Researcher: The binder covers a patch of Entamoeba's protein Abitram made of helices, strands and loops, with nonpolar side chains bordered by charged ones.

The target is: MEEDSKEKEQLKFPNFLQRYTTQYYVPNIDDHQYYDQYMFDHSNGLVIMGIAQCHPACKAKEISIQIVVDQGNNRPVKGKHKTNAIKLKSKTVIVKITADGVEYPIYAGCSGKLIELNEELLKNPSLIKNESEGKGFIAIIQRSTTGKVDEIKAMNLKDYCMLRNIEVPKYIPLPVANEEYDIDDYS

The starting minibinder, 67 residues long, is: MSEKEKIKKELVEKMEELMEEKNVSESLRRLLRRLYLYDENGNLKKLPAKTKEAADIFIDDFEEFID

Computed backbone of the complex, before any changes:
């Protein structure tokens, strides 16, 4: 009853990207507490990934983002073939975020093909300060394994909330979301 | 046209209208199109809305997100 909305205000109702995906988190990346990333796995085979809101970079005053993954693929044949999607492994560094002088490598988290980097975030890195798990996502990845997020110890939402001592968000049942959640996972 | 096909087309049209009306950034429009509207070949995706009522709820959630 008084579990009270103050402690849960940071756990707003899930946003549009969260409501229609299965949320996974990878906590404590590189053995640093709170260096957490998320992977929101959509049944259509796309993964939206970024840093969790508790990540230290989200609290920084000065933030910049450097694309790394392009530097690893300096094949000269790009452009005309346009279909040369960048292949990712779970440990592939996609970008580096520099936040108040500290560099954070951001890993793909799953195997697959890089579909898009969030150009709005690259132009306005401050989006991660309050919208990191929404409009401030980092990348879209087409995963290569059916229904499986990479083995780098991703946690489901329930286990992640337990680890971080946050209340699991209550999804108010939607006529569509409740009915279709599991079925769309296996498309 | 089947009823489900009509609902899908109306949903897509409304989503595109809202993105235009709200001056959604091009980057965010591309994200939303890739996730929910079109596949890599430009074909309409399967949408998580089987009925008009479900589509209306989906649109309300969408509009709140892009607002």
């Amino acid at each position: 009853m008084e579990e009270d909305s103050k402690e849960k205000e940071q756990l707003k109702f899930p946003n549009f990207l969260q409501r229609y995906t299965t949320q996974y988190y990878v906590p404590n990346i590189d053995d640093h507490q709170y260096y957490d990333q998320y992977m929101f796995d959509h049944s259509n085979g796309l993964v939206i990934m970024g840093i969790a809101q508790c990540h230290p970079a989200c609290k920084a005053k000065e933030i910049s983002i450097q694309i790394v993954v392009d530097q690893g693929n300096n094949r000269p044949v790009k452009g005309k073939h346009k279909t040369n999607a960048i292949k990712l492994k779970s440990k592939t560094v996609i970008v580096k975020i520099t936040a108040d002088g500290v560099e954070y490598p951001i890993y793909a988290g799953c195997s697959g093909k890089l579909i898009e980097l969030n150009e709005e975030l690259l132009k306005n890195p401050s989006l991660i300060k309050n919208e990191s798990e929404g409009k401030g996502f980092i990348a879209i990845i087409q995963r290569s394994t059916t229904g499986k997020v990479d083995e780098i110890k991703a946690m489901n939402l329930k286990d992640y909330c337990m680890l971080r001592n946050i209340e699991v968000p209550k999804y108010i049942p939607l006529p569509v979301a409740n009915e279709e959640y599991d079925i769309d996972d296996y498309s | 046209m089947s009823e489900k096909e009509k609902i899908k087309k109306e949903l897509v049209e409304k989503m595109e209208e809202l993105m235009e009306e709200k001056n959604v950034s091009e980057s965010l429009r591309r994200l939303l199109r890739r996730l929910y509207l079109y596949d890599e070949n430009g074909n309409l995706k399967k949408l998580p809305a089987k009925t008009k009522e479900a589509a209306d709820i989906f649109i309300d959630d969408f509009e709140e997100f892009i607002d």

Modeller: Every structure and outcome here is computed, not measured. Each trial is compared with the parent, the best design so far, and mutations are always in the binder.

Researcher: What comes of tyrosine 36 to arginine in helix 2, with alanine 54 to leucine in helix 3?

Modeller: Predicted binding is greatly reduced. Tyr36 lies against the target's Phe16, Tyr20 and His42, and Ala54 against its Val176, but the variant cannot be placed reliably. A charge among those rings may be costly, though the leucine could contribute.

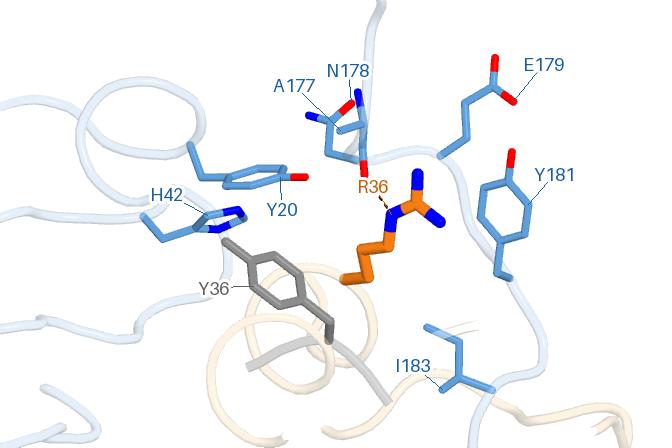
Tyrosine 36 to arginine near the target's Tyr20 and His42, with the old side chain gray, the new orange and target residues blue. Only one of the repeated predictions is pictured each time, with dashes for its possible hydrogen bonds; only those that persist from model to model count as bonds in the text.

Researcher: And lysine 46 to histidine in the loop, with phenylalanine 62 to glycine in helix 3?

Modeller: The calculation strongly disfavors them and settles on no dependable arrangement. In the parent, Lys46 forms a salt bridge with the target's Asp184, and Phe62 rests on its Phe16. Glycine removes that ring and tends to destabilize helices, but either mutation could matter.

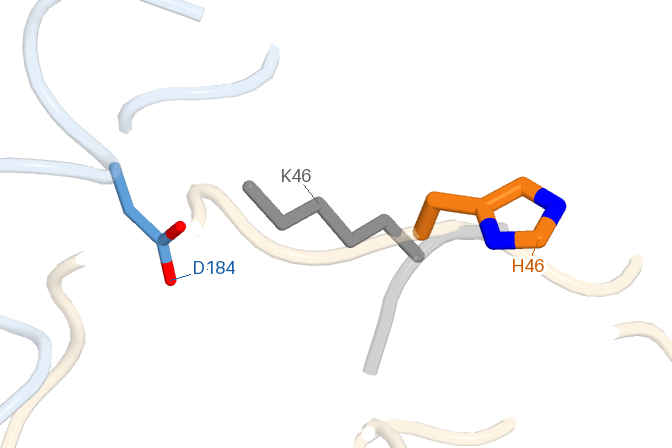
Lysine 46 to histidine, overlaid on the parent's pose, with the target's Asp184.

Researcher: What about leucine 28 to isoleucine and leucine 35 to valine in helix 2, lysine 45 to glutamine in the loop, and phenylalanine 58 to methionine in helix 3?

Modeller: This comes out far ahead in the prediction and becomes the parent. Ile28 sits more firmly against the target's Lys135. Val35 keeps the target's Ile48 and the backbone hydrogen bond to Asn44, and trades Leu46 for His42. Met58 keeps the target's Tyr20 and exchanges Phe16 for Leu174. Position 45 only grazes the target's Asn44 either way. Smaller or more flexible side chains may seat the helices better, but no single mutation can be credited.

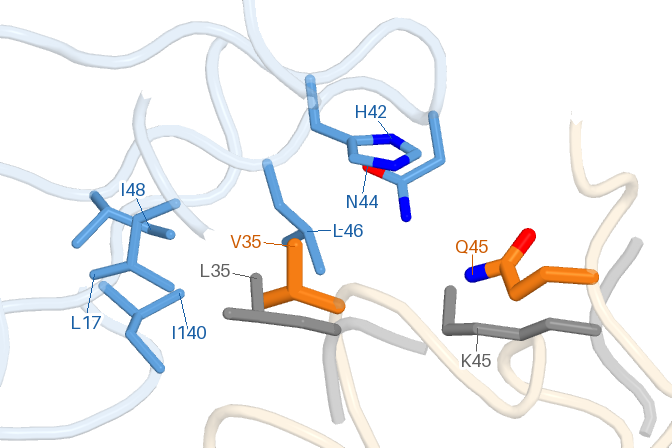
Leucine 35 to valine and lysine 45 to glutamine, with the target's His42, Asn44, Leu46 and Ile48.

Researcher: How do arginine 34 to lysine, in helix 2, and alanine 54 to glutamate fare?

Modeller: Predicted binding is improved, and both carry forward. Lys34 retains the salt bridge to the target's Glu116 but leaves Ile115, while Glu54 touches its Leu174 as alanine does. The binder's Gln45 gains a hydrogen bond to the target's Asn44, though packing on Pro175 and Ala177 goes. These contacts don't clearly explain the gain.

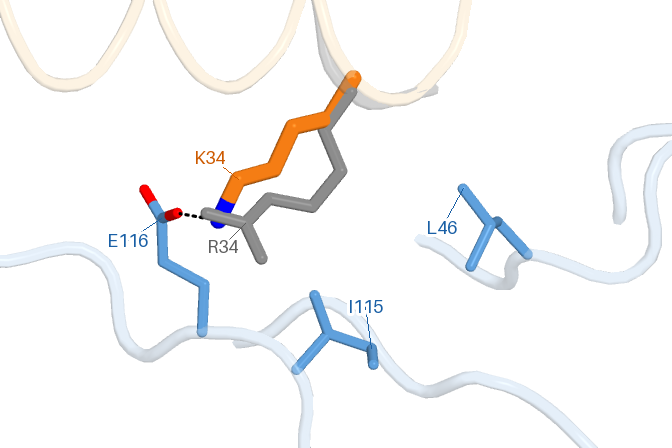
Arginine 34 to lysine, with the target's Ile115 and Glu116.

Researcher: Suppose we take lysine 4 to glutamine, in helix 1, and glutamate 54 to lysine.

Modeller: That is a poorer predicted binder. Position 4 gives up only a glancing contact with the target's Asp182, and Lys54 leaves its Leu174. The binder's Ile28, Val35 and Tyr36 also lose some packing, so the cost may be spread across the interface.

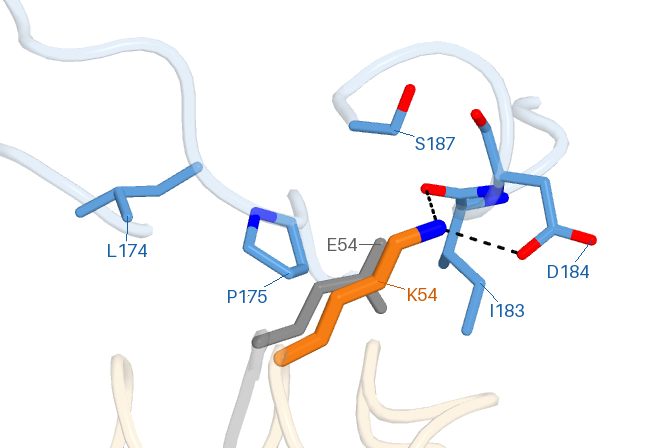
Glutamate 54 to lysine, with the target's Leu174 and Pro175.

Researcher: What about serine 27 to asparagine in helix 2, and phenylalanine 65 to asparagine in helix 3?

Modeller: Predicted binding is sharply reduced, and the binder's placement becomes uncertain. The parent's Ser27 hydrogen-bonds to the backbone of the target's Glu120, and Phe65 nestles among its Asn15, Phe16, Leu17, Gly134 and Lys135. A small amide probably fills that space poorly, although the two effects can't be separated.

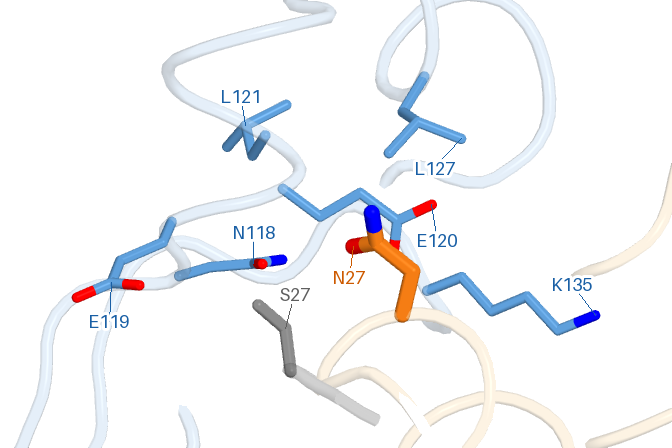
Serine 27 to asparagine, overlaid on the parent's pose, near the target's Glu119 and Glu120.

Researcher: And glutamate 13 to lysine, in helix 1, with tyrosine 36 to phenylalanine?

Modeller: The calculation favors this pair, which becomes the parent. Position 13 has no lasting target contact in either form. Phe36 keeps the tyrosine's packing on the target's Phe16, Leu17, Tyr20, Thr21, His42 and Ile48, without the hydrogen bond to Leu17's backbone. The binder's Arg30 loses its salt bridge to the target's Glu119. This enclosed site may prefer a ring with no hydroxyl, but Lys13 could help indirectly.

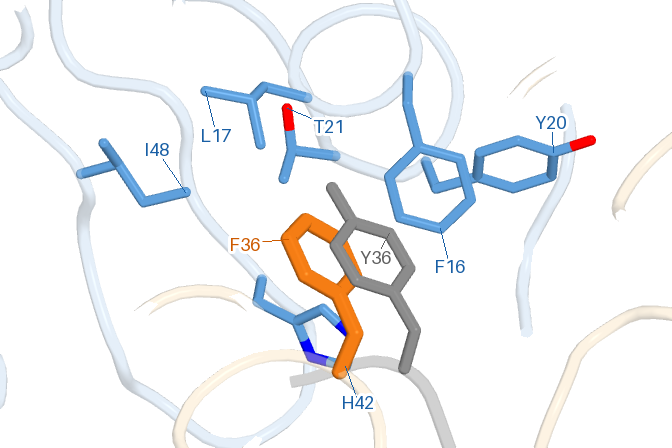
Tyrosine 36 to phenylalanine among the target's Phe16, Leu17, Tyr20 and His42.

Researcher: Take lysine 4 to glycine with, in helix 3, glutamate 53 to glycine, phenylalanine 65 to methionine and isoleucine 66 to histidine.

Modeller: They come out far behind in the prediction. Of the ring's target partners, Met65 keeps only Phe16, and the backbone hydrogen bond to Lys135 goes. The binder shifts, bringing helix 1 against the target's Tyr181 and Ile183. Position 53 stays clear of the target, and position 66 still only skims it. Losing the ring is a plausible cause, as are the new glycines in helices.

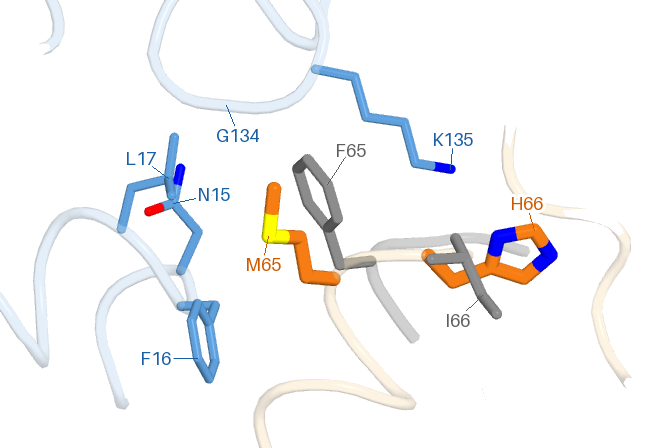
Phenylalanine 65 to methionine and isoleucine 66 to histidine, with the target's Phe16, Leu17 and Lys135.

Researcher: What do lysine 4 to glutamate and, at the binder's tail, aspartate 67 to asparagine do?

Modeller: Predicted binding is essentially unchanged, so the parent stays. Position 4 holds no target contact, and position 67 hydrogen-bonds to the target's Lys135 through backbone, which asparagine preserves.

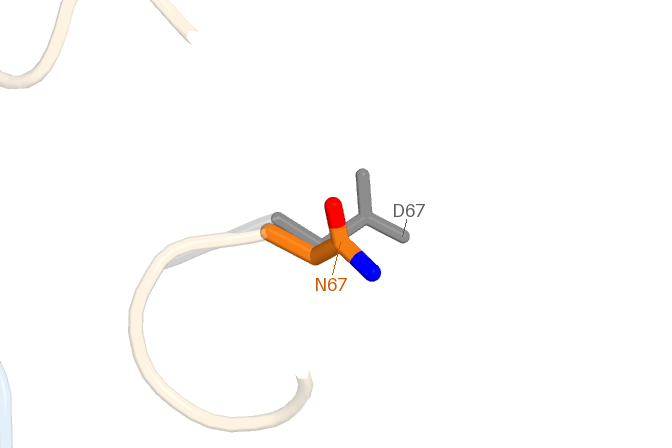
Aspartate 67 to asparagine, with no target residue near enough to draw.

Researcher: How about glutamate 54 to aspartate, isoleucine 57 to valine in helix 3, phenylalanine 62 to tryptophan and aspartate 67 to glycine?

Modeller: The prediction is about level with the parent's. The shorter Asp54 and Val57 both leave the target's Leu174, and Gly67 loses the bond to its Lys135, while Trp62 still covers its Phe16. Those lost contacts seem dispensable, unless the larger ring compensates.

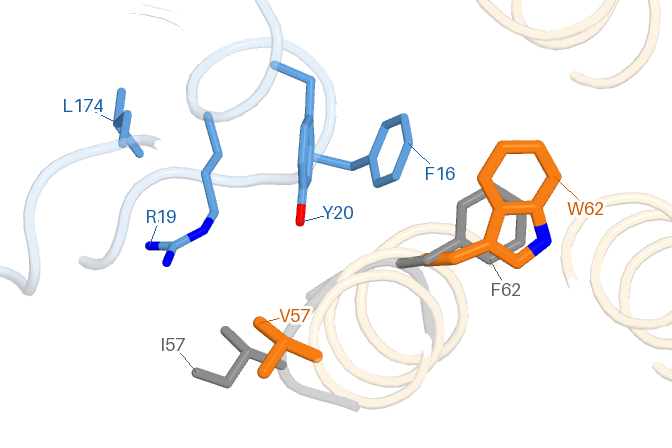
Isoleucine 57 to valine and phenylalanine 62 to tryptophan, with the target's Phe16, Tyr20 and Leu174.

Researcher: And lysine 4 to glutamate with isoleucine 57 to glutamine?

Modeller: The calculation shows no real preference. Glu4 stays away from the target, and Gln57 leaves its Leu174 to brush Arg19, Tyr20 and Ile172. The binder's Arg30 regains the target's Glu119. Position 57 seems peripheral enough to accept a polar residue.

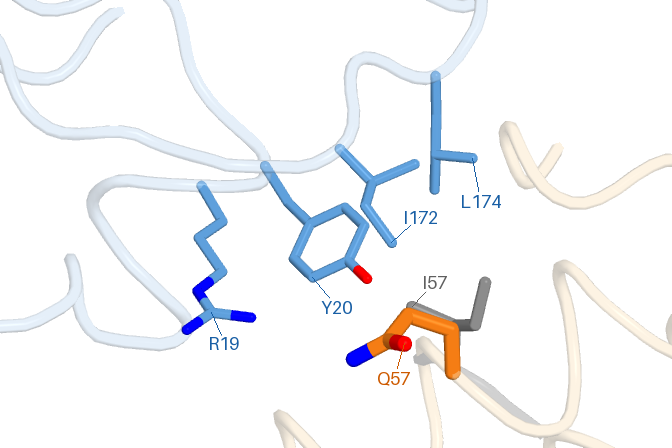
Isoleucine 57 to glutamine, with the target's Arg19, Tyr20, Ile172 and Leu174.

Researcher: What follows from isoleucine 28 to glutamine and valine 35 to methionine?

Modeller: Predicted binding is reduced. Gln28 moves from the target's Lys135 and Phe137 to Glu120. Met35 loses the target's Ile140, and the neighboring Phe36 loses the target's Ile48. A polar group may suit the Phe137 surface badly, and a longer side chain at 35 may displace its neighbor.

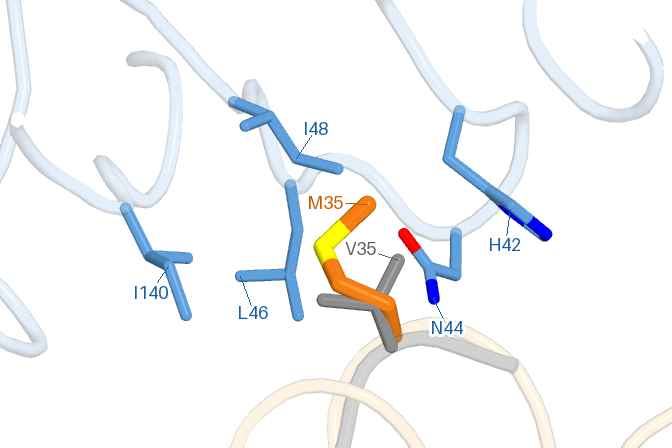
Valine 35 to methionine, with the target's His42, Leu46, Ile48 and Ile140.

Researcher: What about glutamate 40 to lysine in the loop, with glutamate 64 to glutamine in helix 3?

Modeller: Predicted binding stays about the same. Lys40 gives up the salt bridge to the target's Lys82, position 64 has no stable partner either way, and the binder's Arg30 picks up the target's Glu119. The lost bridge may be worth little, as is common where water competes.

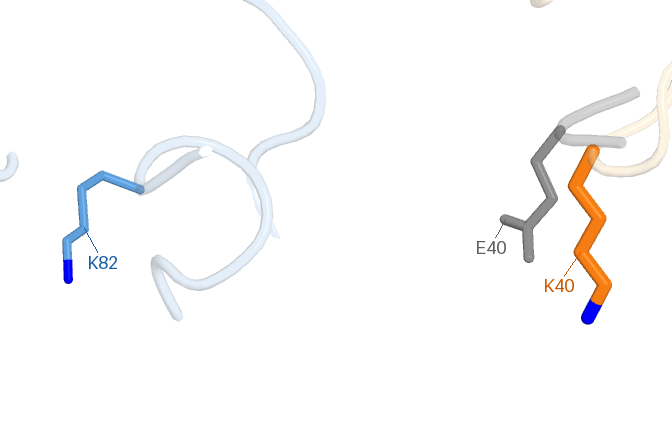
Glutamate 40 to lysine, with the target's Lys82.

Researcher: And lysine 50 to methionine in the loop, with phenylalanine 62 to tyrosine?

Modeller: This variant comes out behind in the prediction. Met50 cannot keep the salt bridge to the target's Glu179, and the binder's Pro48 leaves the target's Tyr20. Tyr62 still rests on the target's Phe16. Its hydroxyl or the loop's lost contacts could be responsible.

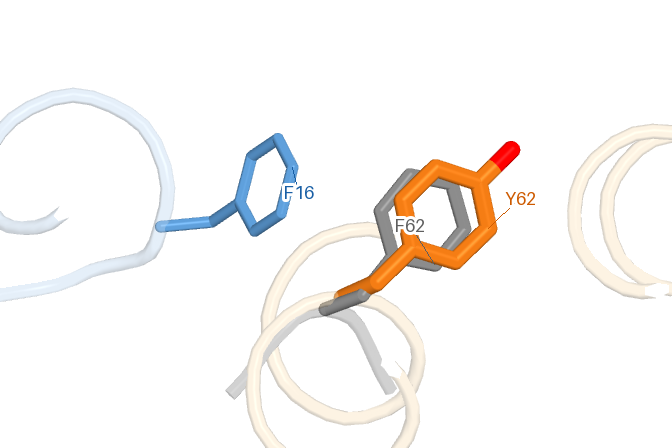
Phenylalanine 62 to tyrosine, with the target's Phe16.

Researcher: Consider lysine 4 to glutamate, valine 35 to leucine, phenylalanine 36 to tyrosine and methionine 58 to phenylalanine.

Modeller: The result is a much poorer predicted binder. Leu35 loses the target's Leu46, Ile140 and Asn44, and Tyr36 packs only on its Phe16 and Tyr20. Phe58 has the same partners as methionine, and Glu4 has none. Restoring these bulkier starting residues together may keep helix 2 from settling against the target's strands.

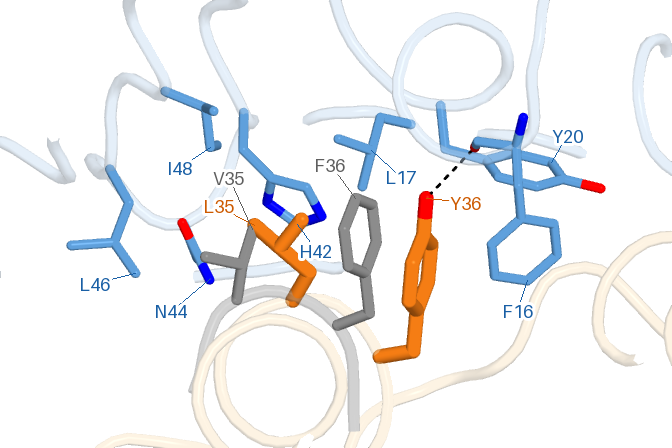
Phenylalanine 36 to tyrosine and valine 35 to leucine, with the target's Phe16, Tyr20, His42 and Ile48.

Researcher: How do lysine 4 to aspartate and methionine 58 to arginine compare?

Modeller: The calculation disfavors them. Arg58 keeps the target's Tyr20 and adds a hydrogen bond to it, but loses Phe16. Asp4, like the lysine, has no partner. The new bond probably doesn't repay the cost of a charge beside those rings.

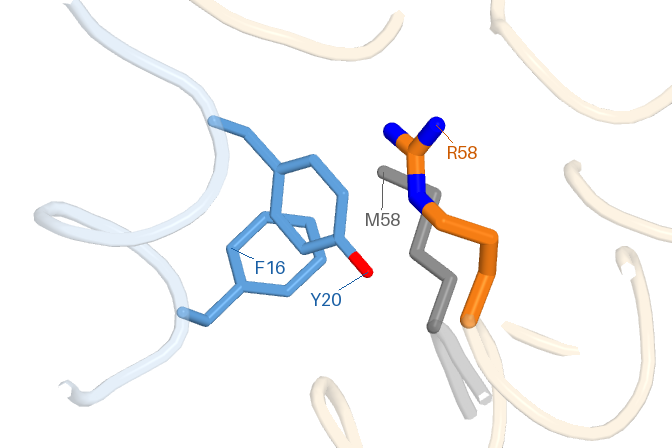
Methionine 58 to arginine, with the target's Phe16 and Tyr20.

Researcher: What about valine 35 to leucine with isoleucine 66 to leucine?

Modeller: Predicted binding is reduced by a wide margin. Leu35 again loses the target's Ile140 and Asn44, and the binder's Phe36 comes away from the target's Leu17, Thr21 and Ile48. Leu66 gains a backbone hydrogen bond to the target's Lys135. As with methionine, extra length at 35 seems to disturb the adjacent ring, though it is never tested alone.

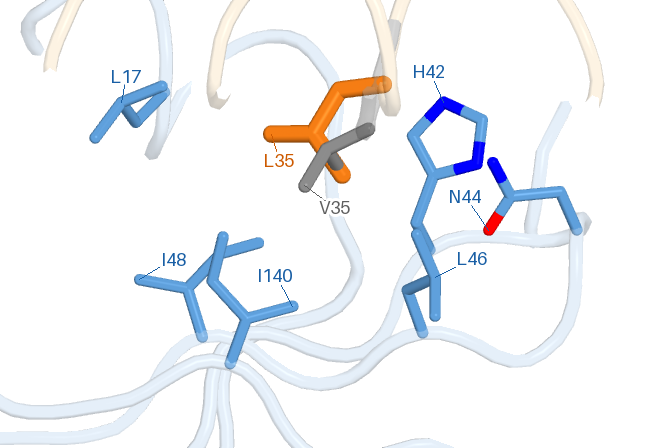
Valine 35 to leucine, with the target's His42, Leu46, Ile48 and Ile140.

Researcher: And lysine 50 to tyrosine with glutamate 54 to arginine?

Modeller: Predicted binding is effectively unchanged. Tyr50 replaces the salt bridge to the target's Glu179 with packing on Glu180, and Arg54 only grazes its Pro173, Leu174 and Pro175. So neither that bridge nor a negative charge at 54 looks essential.

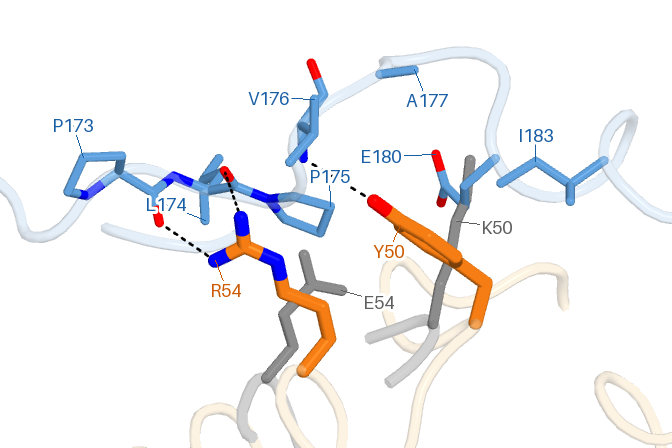
Lysine 50 to tyrosine and glutamate 54 to arginine, with the target's Leu174, Pro175 and Glu180.

Researcher: Which design is best overall?

Modeller: The parent from the trial that introduces Lys13 and Phe36, which also carries Ile28, Lys34, Val35, Gln45, Glu54 and Met58. It is a far better predicted binder than the start, with a confidently modelled interface.

Its sequence is: MSEKEKIKKELVKKMEELMEEKNVSESIRRLLRKVFLYDENGNLQKLPAKTKEEADIMIDDFEEFID

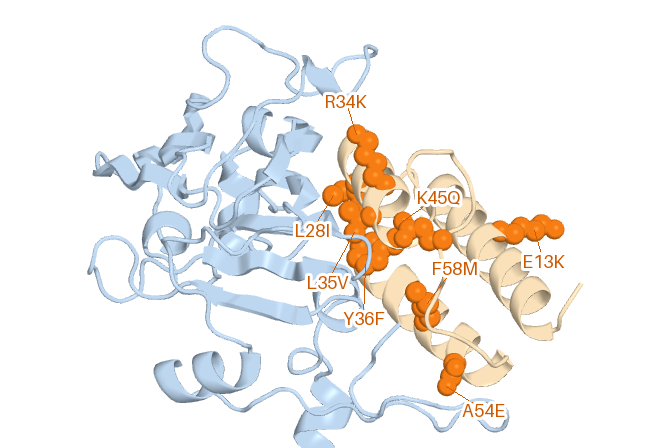
The final complex, with the target pale blue, the binder pale orange and side chains that differ from the start as orange spheres.

Researcher: What does this target want from a binder?

Modeller: The predictions favor close nonpolar packing on the target's Phe16, Leu17 and Tyr20 and the adjoining strands, although mutations come in groups and individual roles are inferred. In the binder, that means a compact valine at 35 beside phenylalanine at 36, with Ile28, Leu31 and Leu32 completing the face of helix 2. Helix 3 supplies methionine at 58, phenylalanine or perhaps tryptophan at 62, and phenylalanine at 65, reaching the target's Gly134 and Lys135 loop.

Around that core, the binder's Arg30 and Lys34 pair with the target's Glu116, Ser25 and Ser27 bond to its Glu120, and Asp61 pairs with its Arg19. Binder positions 40, 57, 64 and 67 appear tolerant. The predictions argue against longer side chains at 35, arginine at 36 or 58, glutamine at 28, and removing the ring at 62 or 65.